The starting design is a 122-residue nanobody set against a mostly helical face of a DUF6455 domain-containing protein from Methyloceanibacter. All three CDRs take part, along with several framework residues.

Target sequence: MPNSRLLWPTREELRQRYELMDRMMETRGVDVLAALRVDGGLAFIEARAKCRYCQHEGVCRHWLASEGQRGPADFCPNAAFFKSLIES

Starting nanobody: QVQLQESGGGLVQAGGSLRLSCAASGRTDSSYFMGWFRQAPGKEREFVAAVDVELGDTYNADSVKGRFTISRDNAKNTVSLQMNSLKPEDTAVYYCAAISYDLRKGTPYYYWGQGTQVTVSS

Folding the sequences together gives this model.
Amino acid sequence: MPNSRLLWPTREELRQRYELMDRMMETRGVDVLAALRVDGGLAFIEARAKCRYCQHEGVCRHWLASEGQRGPADFCPNAAFFKSLIES
Amino acid sequence: QVQLQESGGGLVQAGGSLRLSCAASGRTDSSYFMGWFRQAPGKEREFVAAVDVELGDTYNADSVKGRFTISRDNAKNTVSLQMNSLKPEDTAVYYCAAISYDLRKGTPYYYWGQGTQVTVSS
Repeated sequence: MPNSRLLWPTREELRQRYELMDRMMETRGVDVLAALRVDGGLAFIEARAKCRYCQHEGVCRHWLASEGQRGPADFCPNAAFFKSLIES
Repeated sequence: QVQLQESGGGLVQAGGSLRLSCAASGRTDSSYFMGWFRQAPGKEREFVAAVDVELGDTYNADSVKGRFTISRDNAKNTVSLQMNSLKPEDTAVYYCAAISYDLRKGTPYYYWGQGTQVTVSS
């Protein structure tokens, strides 16, 4: 890969992506403590990585902003992980 | 490629403390977490603790929460694990890991150290 500045999120952008993940979990009703216990915490770290490198952050922001008329979050790379924790 | 070297393992009595260190060399610019895993005889390797390389956020497995503290020295590219209130069930080989992400496959992958033995006697 070329220089990370051109293709890598800044610290601020990375923090914002983690905030989107947190908001997504909250909006979907995911139990954060349960998420942190899957595979001893490793599943959560891998979910963070998916959001860190996600190419759908704009769609995610729009979905979160669309209160009351939200469709399925199929764009989200963590959709299956979150769903498993909601239905437990 | 990343090379990881653990140090600080040993024999300690229950209730005691140890500090593990892991020095990373090579290309670490693609790694997003560094951390520790452990494997006891007859058990699968399990996650212990990790730290986000960029943000410094830390994560601990429930079994070690409140007893183990992970830290990273960005200037020296090292990760340390302070282990307090050690119990016999903490006996394991502890592996340093660097956790990277394969952009083509969209999956994480791991670099592993050789491991350091921690033995906690009762």

Every structure and binding outcome here is computed, not measured. Numbering runs sequentially along each chain, without an antibody scheme.

CDR2 covers target Arg11, Leu14, Arg15 and Tyr18, while CDR1 and CDR3 lie along the stretch from target Leu42 to Tyr53. The framework rests near target Arg37, Leu42 and Ile45. Each step modifies the best design so far, which I call the template.

Step 1 combines L55I, Y59F and Y101F. Binder Leu55 sits among target Arg11, Leu14, Arg15 and Tyr18, Tyr59 hydrogen-bonds to target Arg48, and Tyr101 touches target Ala49 and Tyr53. The change seems to hurt predicted binding, so the template stays. Ile55 loses target Leu14 and Arg15, Phe59 lacks the hydroxyl for the hydrogen bond, and Phe101 keeps its neighbours. Either loss could be responsible.

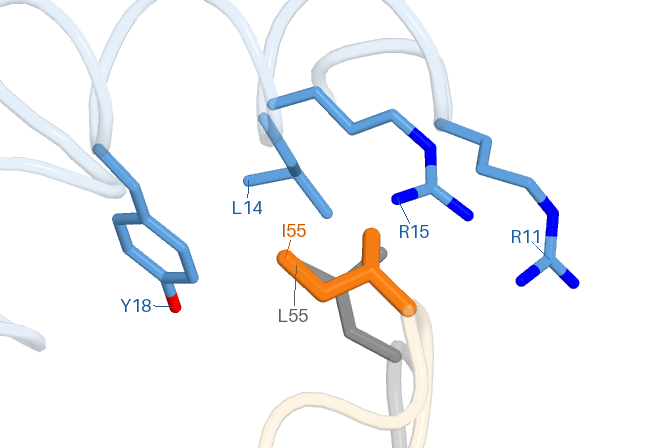
L55I with the old side chain in gray, the new one in orange, and target Arg11, Leu14, Arg15 and Tyr18 in blue. Only one of the repeated predictions is pictured each time, with dashes for its possible hydrogen bonds; the text counts only contacts that most of the models share.

Step 2 pairs E54S with Y101F. Binder Glu54 touches target Leu14 and has a backbone hydrogen bond with Arg11. Introducing the pair keeps predicted affinity about level, and the template is unchanged. Ser54 retains that bond and trades the Leu14 contact for a hydrogen bond to target Arg52, possibly an even exchange.

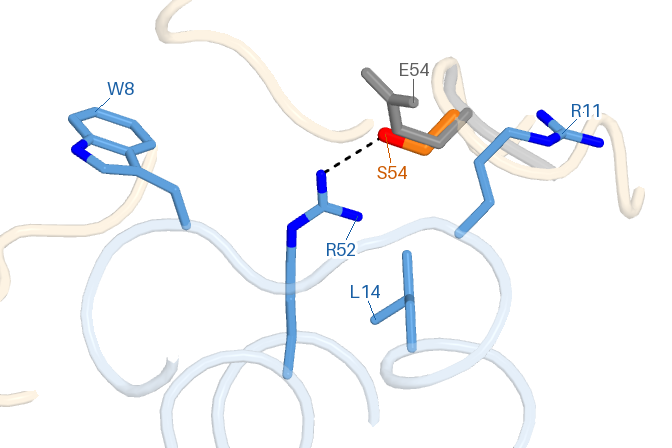
E54S beside target Trp8, Arg11, Leu14 and Arg52.

Step 3 tries A50K, D57A and P108S. Binder Ala50 grazes target Ile45, Asp57 forms a salt bridge with target Arg15, and Pro108 rests on target Glu46. Together the replacements yield a far looser predicted binder and are dropped. The pose is too uncertain to read contacts from, though a crowded lysine or a missing salt bridge are plausible causes.

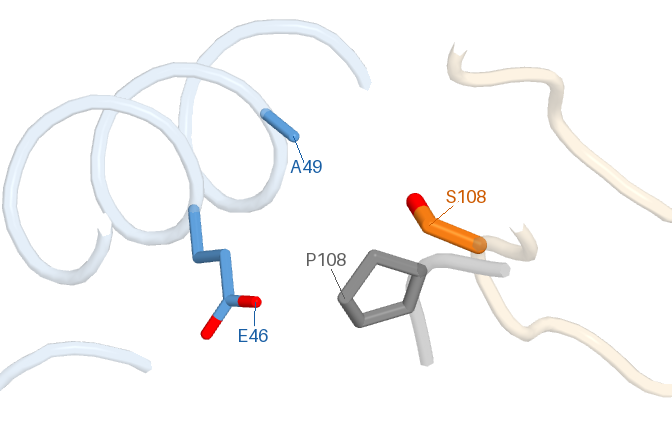
P108S laid onto the earlier design's pose, with target Glu46 and Ala49.

Step 4 is Y32I in CDR1, where the tyrosine contacts target Ala49 and Arg52. With it, the binder is predicted to grip better, and this becomes the template. Ile32 keeps those partners and adds target Trp8 and Tyr53, suggesting that a compact branched side chain fits here better than a ring.

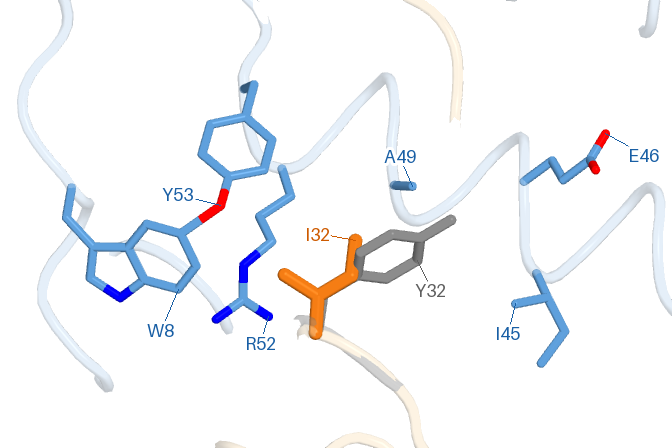
Y32I near target Trp8, Ala49, Arg52 and Tyr53.

Step 5 makes Y101F and P108L in CDR3. Binder Tyr101 now touches target Ala49, Lys50 and Tyr53, and Pro108 meets target Glu46. Modelled binding goes up, and both replacements join the template. Phe101 keeps the same partners, while Leu108 also reaches target Leu42. Extra nonpolar contact may outweigh the lost hydrogen bond between binder Tyr110 and target Glu46, but this step cannot separate the replacements.

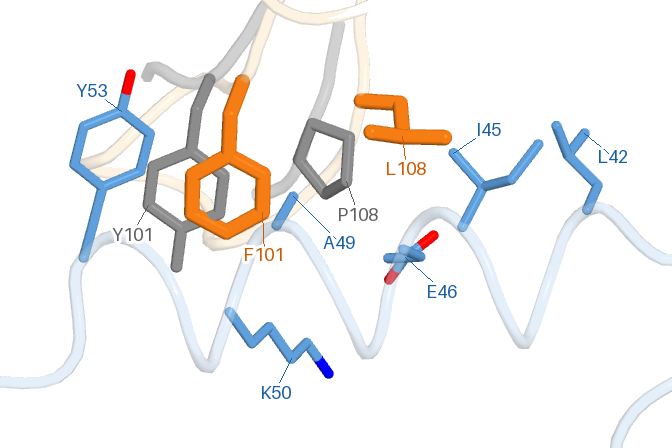
Y101F and P108L along target Leu42, Ile45, Glu46, Ala49, Lys50 and Tyr53.

Step 6 brings E54L, S100T and Y109Q. Binder Glu54 lies against target Arg11 and Leu14, whereas CDR3's Ser100 and Tyr109 make no lasting contact. The change seems to help in the prediction, and all three carry forward. Leu54 keeps both neighbours without the backbone hydrogen bond, Thr100 and Gln109 stay off the target, and binder Leu108 gains target Ile45. Leucine may suit the nonpolar surface near target Leu14, though its share is untested.

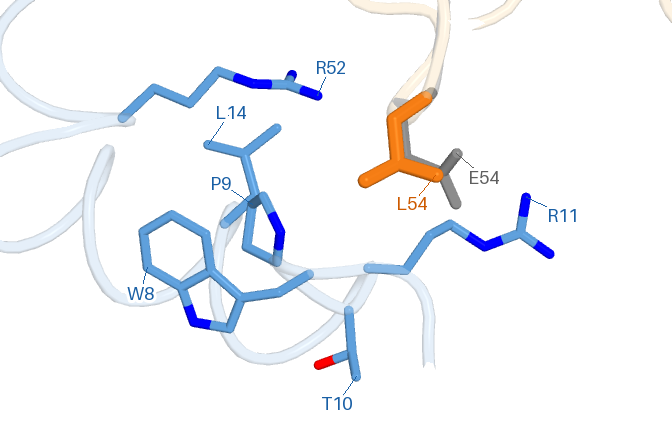
E54L with target Trp8, Pro9, Thr10, Arg11, Leu14 and Arg52.

Step 7 tests Y59A, L103Y and G106L. Binder Tyr59 covers target Phe44, Ile45 and Arg48, Leu103 touches target Tyr53, and Gly106 skims target Glu46 and Lys50. Introducing these lowers predicted affinity sharply, so they are discarded. Ala59 holds only target Ile45, Tyr103 scarcely reaches target Tyr53, and Leu106 finds no stable partner. Losing Tyr59's ring and hydrogen bond is one likely contributor.

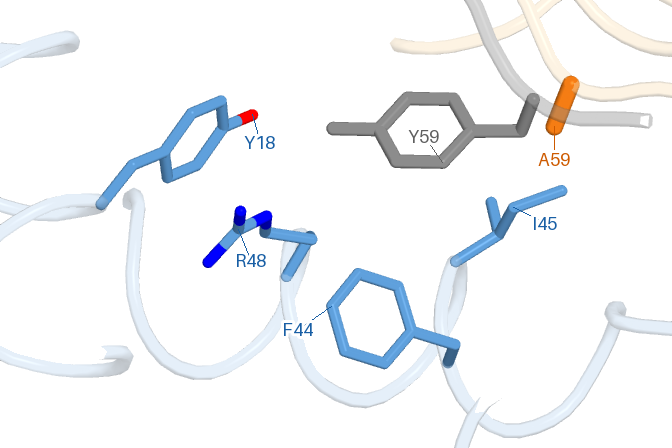
Y59A opposite target Tyr18, Phe44, Ile45 and Arg48.

Step 8 applies L55G and F101L. Binder Leu55 still fills its site between target Arg11 and Tyr18, and Phe101 spans target Ala49, Lys50 and Tyr53. The pair yields a much looser modelled binder and is not kept. Gly55 only brushes target Arg11 and Leu14, and Leu101 retains just target Tyr53, so both sites are probably underfilled.

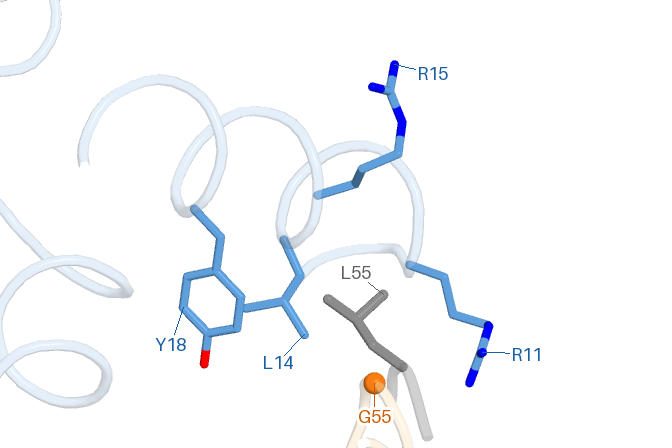
L55G among target Arg11, Leu14, Arg15 and Tyr18.

Step 9 changes that same leucine alone, with L55P. The binder is predicted to grip far worse, and Leu55 stays. Proline contacts only target Leu14. Its short reach fits the losses seen with isoleucine and glycine, and it may also strain CDR2.

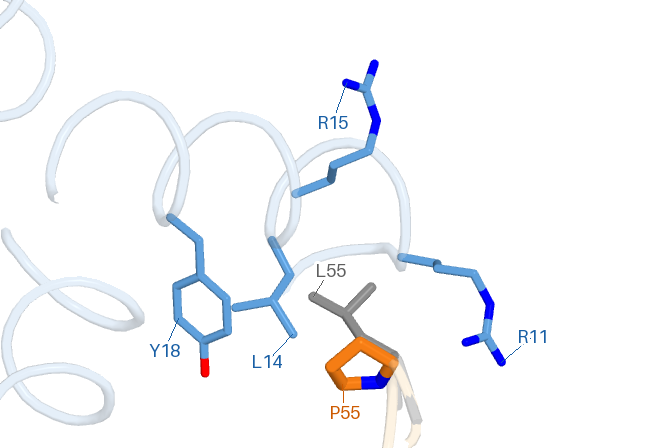
L55P among target Arg11, Leu14, Arg15 and Tyr18.

Step 10 restores starting residues through T100S, F101Y and L108P. Binder Thr100 is off the interface, Phe101 lies by target Ala49, Lys50 and Tyr53, and Leu108 meets target Ile45 and Glu46. Predicted binding is down against the template, which stands. Tyr101 keeps its partners, but Pro108 misses target Ile45. Binder Tyr110 regains its hydrogen bond to target Glu46, apparently without making up the difference.

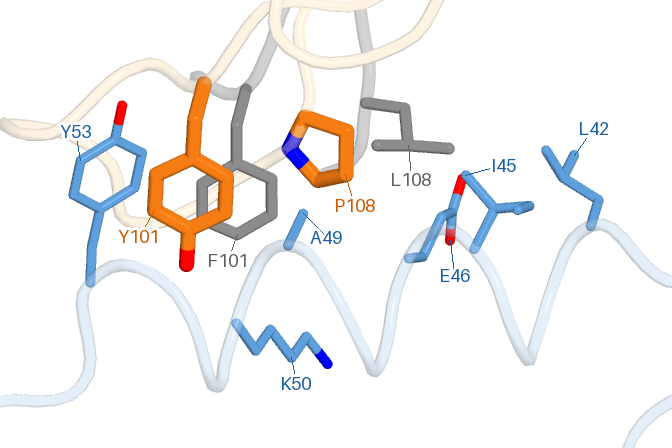
F101Y and L108P along target Leu42, Ile45, Glu46, Ala49, Lys50 and Tyr53.

Step 11 combines I32Y, F33Y and L108P. Binder Ile32 contacts target Ala49, Arg52 and Tyr53, while Phe33 and Leu108 both meet target Ile45. The change seems to hurt predicted binding badly and is dropped. Tyr33 adds a hydrogen bond to target Tyr18, but Tyr32 merely grazes target Arg52 and Pro108 loses target Ile45. The lost packing probably outweighs the new bond.

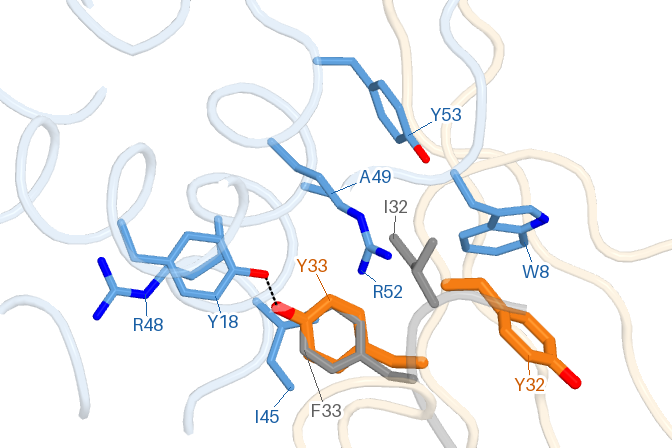
F33Y and I32Y near target Tyr18, Ile45, Arg48, Ala49, Arg52 and Tyr53.

Step 12 is I32M alone, at the same patch of target Ala49, Arg52 and Tyr53. Introducing it greatly lowers computed affinity, so Ile32 remains. Methionine touches the same residues, and although binder Leu108 slips off target Ile45, the contacts do not explain so large a drop. Isoleucine's stiffer, branched shape may matter.

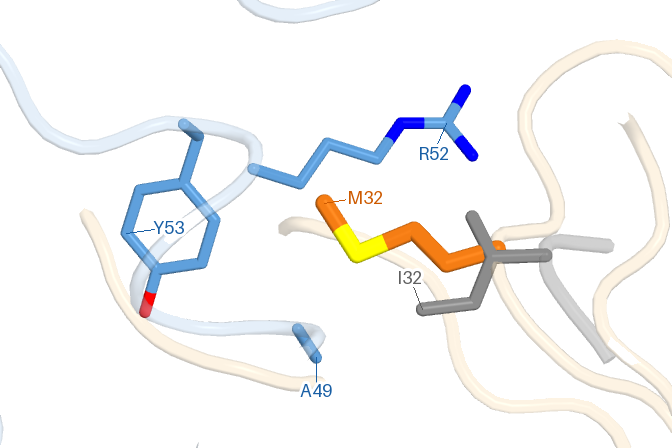
I32M against target Ala49, Arg52 and Tyr53.

Step 13 pairs I32Y, on that patch again, with K105R, at a CDR3 lysine lacking a regular target partner. This yields a far looser predicted binder, and the template holds. Arg105 stays unengaged, Tyr32 only skims target Arg52 and Tyr53, and binder Phe101 loses target Ala49 and Lys50. The larger ring may unsettle nearby packing.

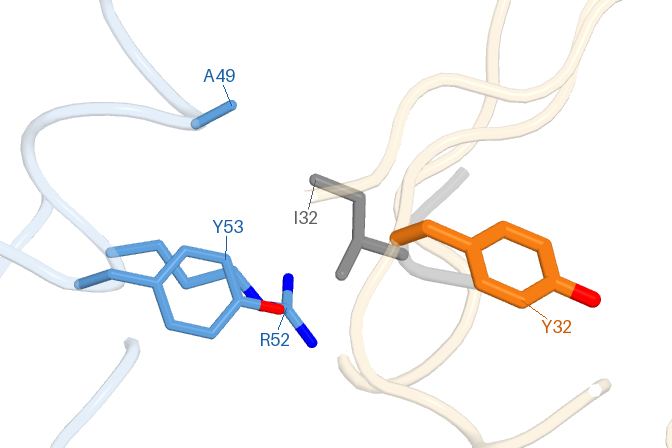
I32Y against target Ala49, Arg52 and Tyr53.

Step 14 puts I32Y with T107S and Q109Y. Binder Thr107 lightly touches target Glu46, and Gln109 has no steady partner. With these, the modelled grip is far worse, and none is kept. Neither new CDR3 residue engages, Tyr32 hardly meets target Arg52, and binder Phe101 again loses target Ala49, consistent with a poor fit around position 32.

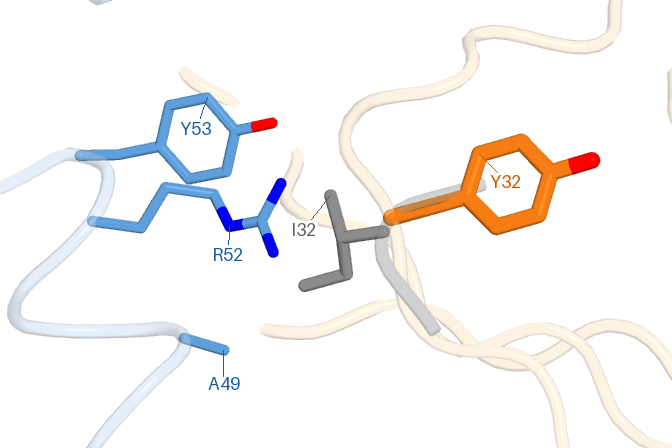
I32Y beside target Ala49, Arg52 and Tyr53.

Step 15 joins I32Y to D52E and Y110R. Binder Asp52 hydrogen-bonds to target Tyr18, and Tyr110 brushes target Leu42. Predicted binding falls far below the template, which stays. Glu52 and Arg110 form salt bridges with target Arg52 and Glu46 respectively, and Tyr32 keeps the isoleucine's partners this time. The hydrogen bond to target Tyr18 disappears, as does some packing elsewhere, but the contacts explain the result only partly.

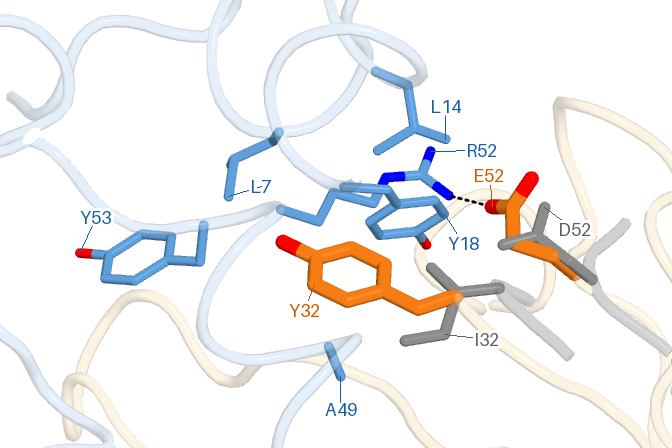
I32Y and D52E with target Tyr18, Ala49, Arg52 and Tyr53.

Step 16 is F101E, replacing the binder ring that lies across target Ala49, Lys50 and Tyr53. The change seems to hurt severely in the prediction and is discarded. Glu101 touches only target Tyr53 and makes no salt bridge with Lys50. This surface appears to favor a broad ring over a complementary charge.

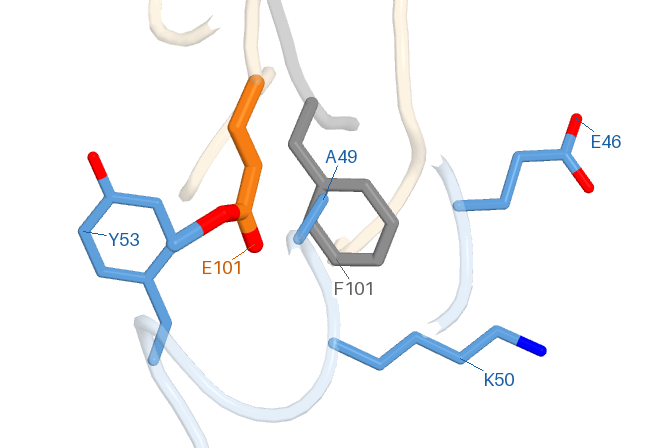
F101E facing target Glu46, Ala49, Lys50 and Tyr53.

Step 17 adds a hydroxyl to that same ring, with F101Y. Introducing it keeps predicted affinity about the same, and the template retains Phe101. The contacts are unchanged, so the ring probably matters and the hydroxyl does not. That points indirectly to P108L in step 5, although it is never tested alone.

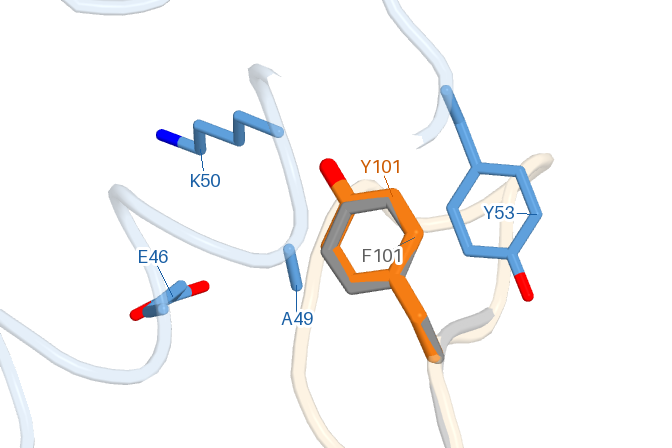
F101Y facing target Glu46, Ala49, Lys50 and Tyr53.

Step 18 tries F33Y, L54I and L108P. Binder Phe33 and Leu108 share target Ile45, and Leu54 touches target Arg11 and Leu14. The set yields a much looser predicted binder and is dropped. Tyr33 hydrogen-bonds to target Tyr18, and Ile54 adds target Pro9 and a backbone bond with Arg11. However, Pro108 loses target Ile45 and binder Tyr59 loses its bond to target Arg48, which may cost more than the additions return.

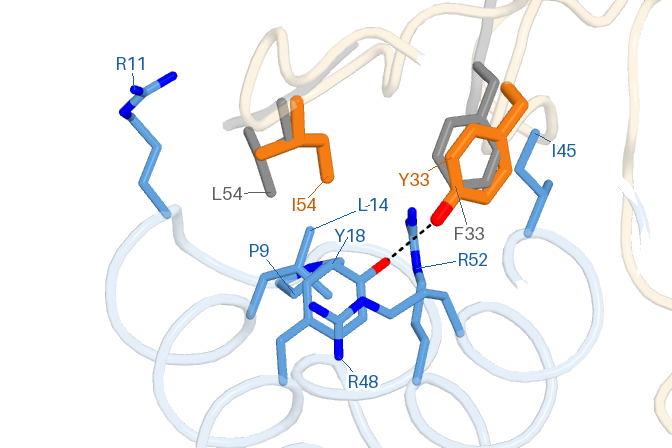
L54I and F33Y near target Pro9, Arg11, Leu14, Tyr18 and Ile45.

The best design is the template from step 6, carrying Y32I, E54L, S100T, Y101F, P108L and Y109Q. It is predicted to bind far better than the start, with a confidently modelled interface.

Final nanobody: QVQLQESGGGLVQAGGSLRLSCAASGRTDSSIFMGWFRQAPGKEREFVAAVDVLLGDTYNADSVKGRFTISRDNAKNTVSLQMNSLKPEDTAVYYCAAITFDLRKGTLQYYWGQGTQVTVSS

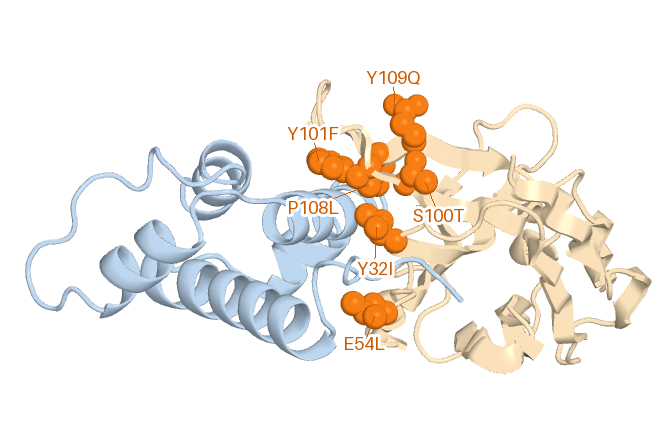
The whole final complex, with the target in pale blue, the binder in pale orange, and side chains that differ from the start as orange spheres.

For this target, the predictions favor well-fitted nonpolar side chains. The clearest cases on the binder are isoleucine at 32 against target Ala49, Arg52 and Tyr53, leucine at 55 among target Arg11, Leu14, Arg15 and Tyr18, and phenylalanine or tyrosine at 101. Leucines at 54 and 108 also look useful, though that evidence comes from combined replacements.

The favored design also keeps binder Phe33, Phe37 and Phe47 around target Leu42 and Ile45, and binder Leu103 on target Tyr53. Its polar links run from binder Asp52, Asp57, Tyr59 and Asp62 to target Tyr18, Arg15, Arg48 and Arg37 respectively. The predictions argue against tyrosine or methionine at 32, shortening Leu55, putting glutamate at 101, or giving up close packing to gain a hydrogen bond or salt bridge.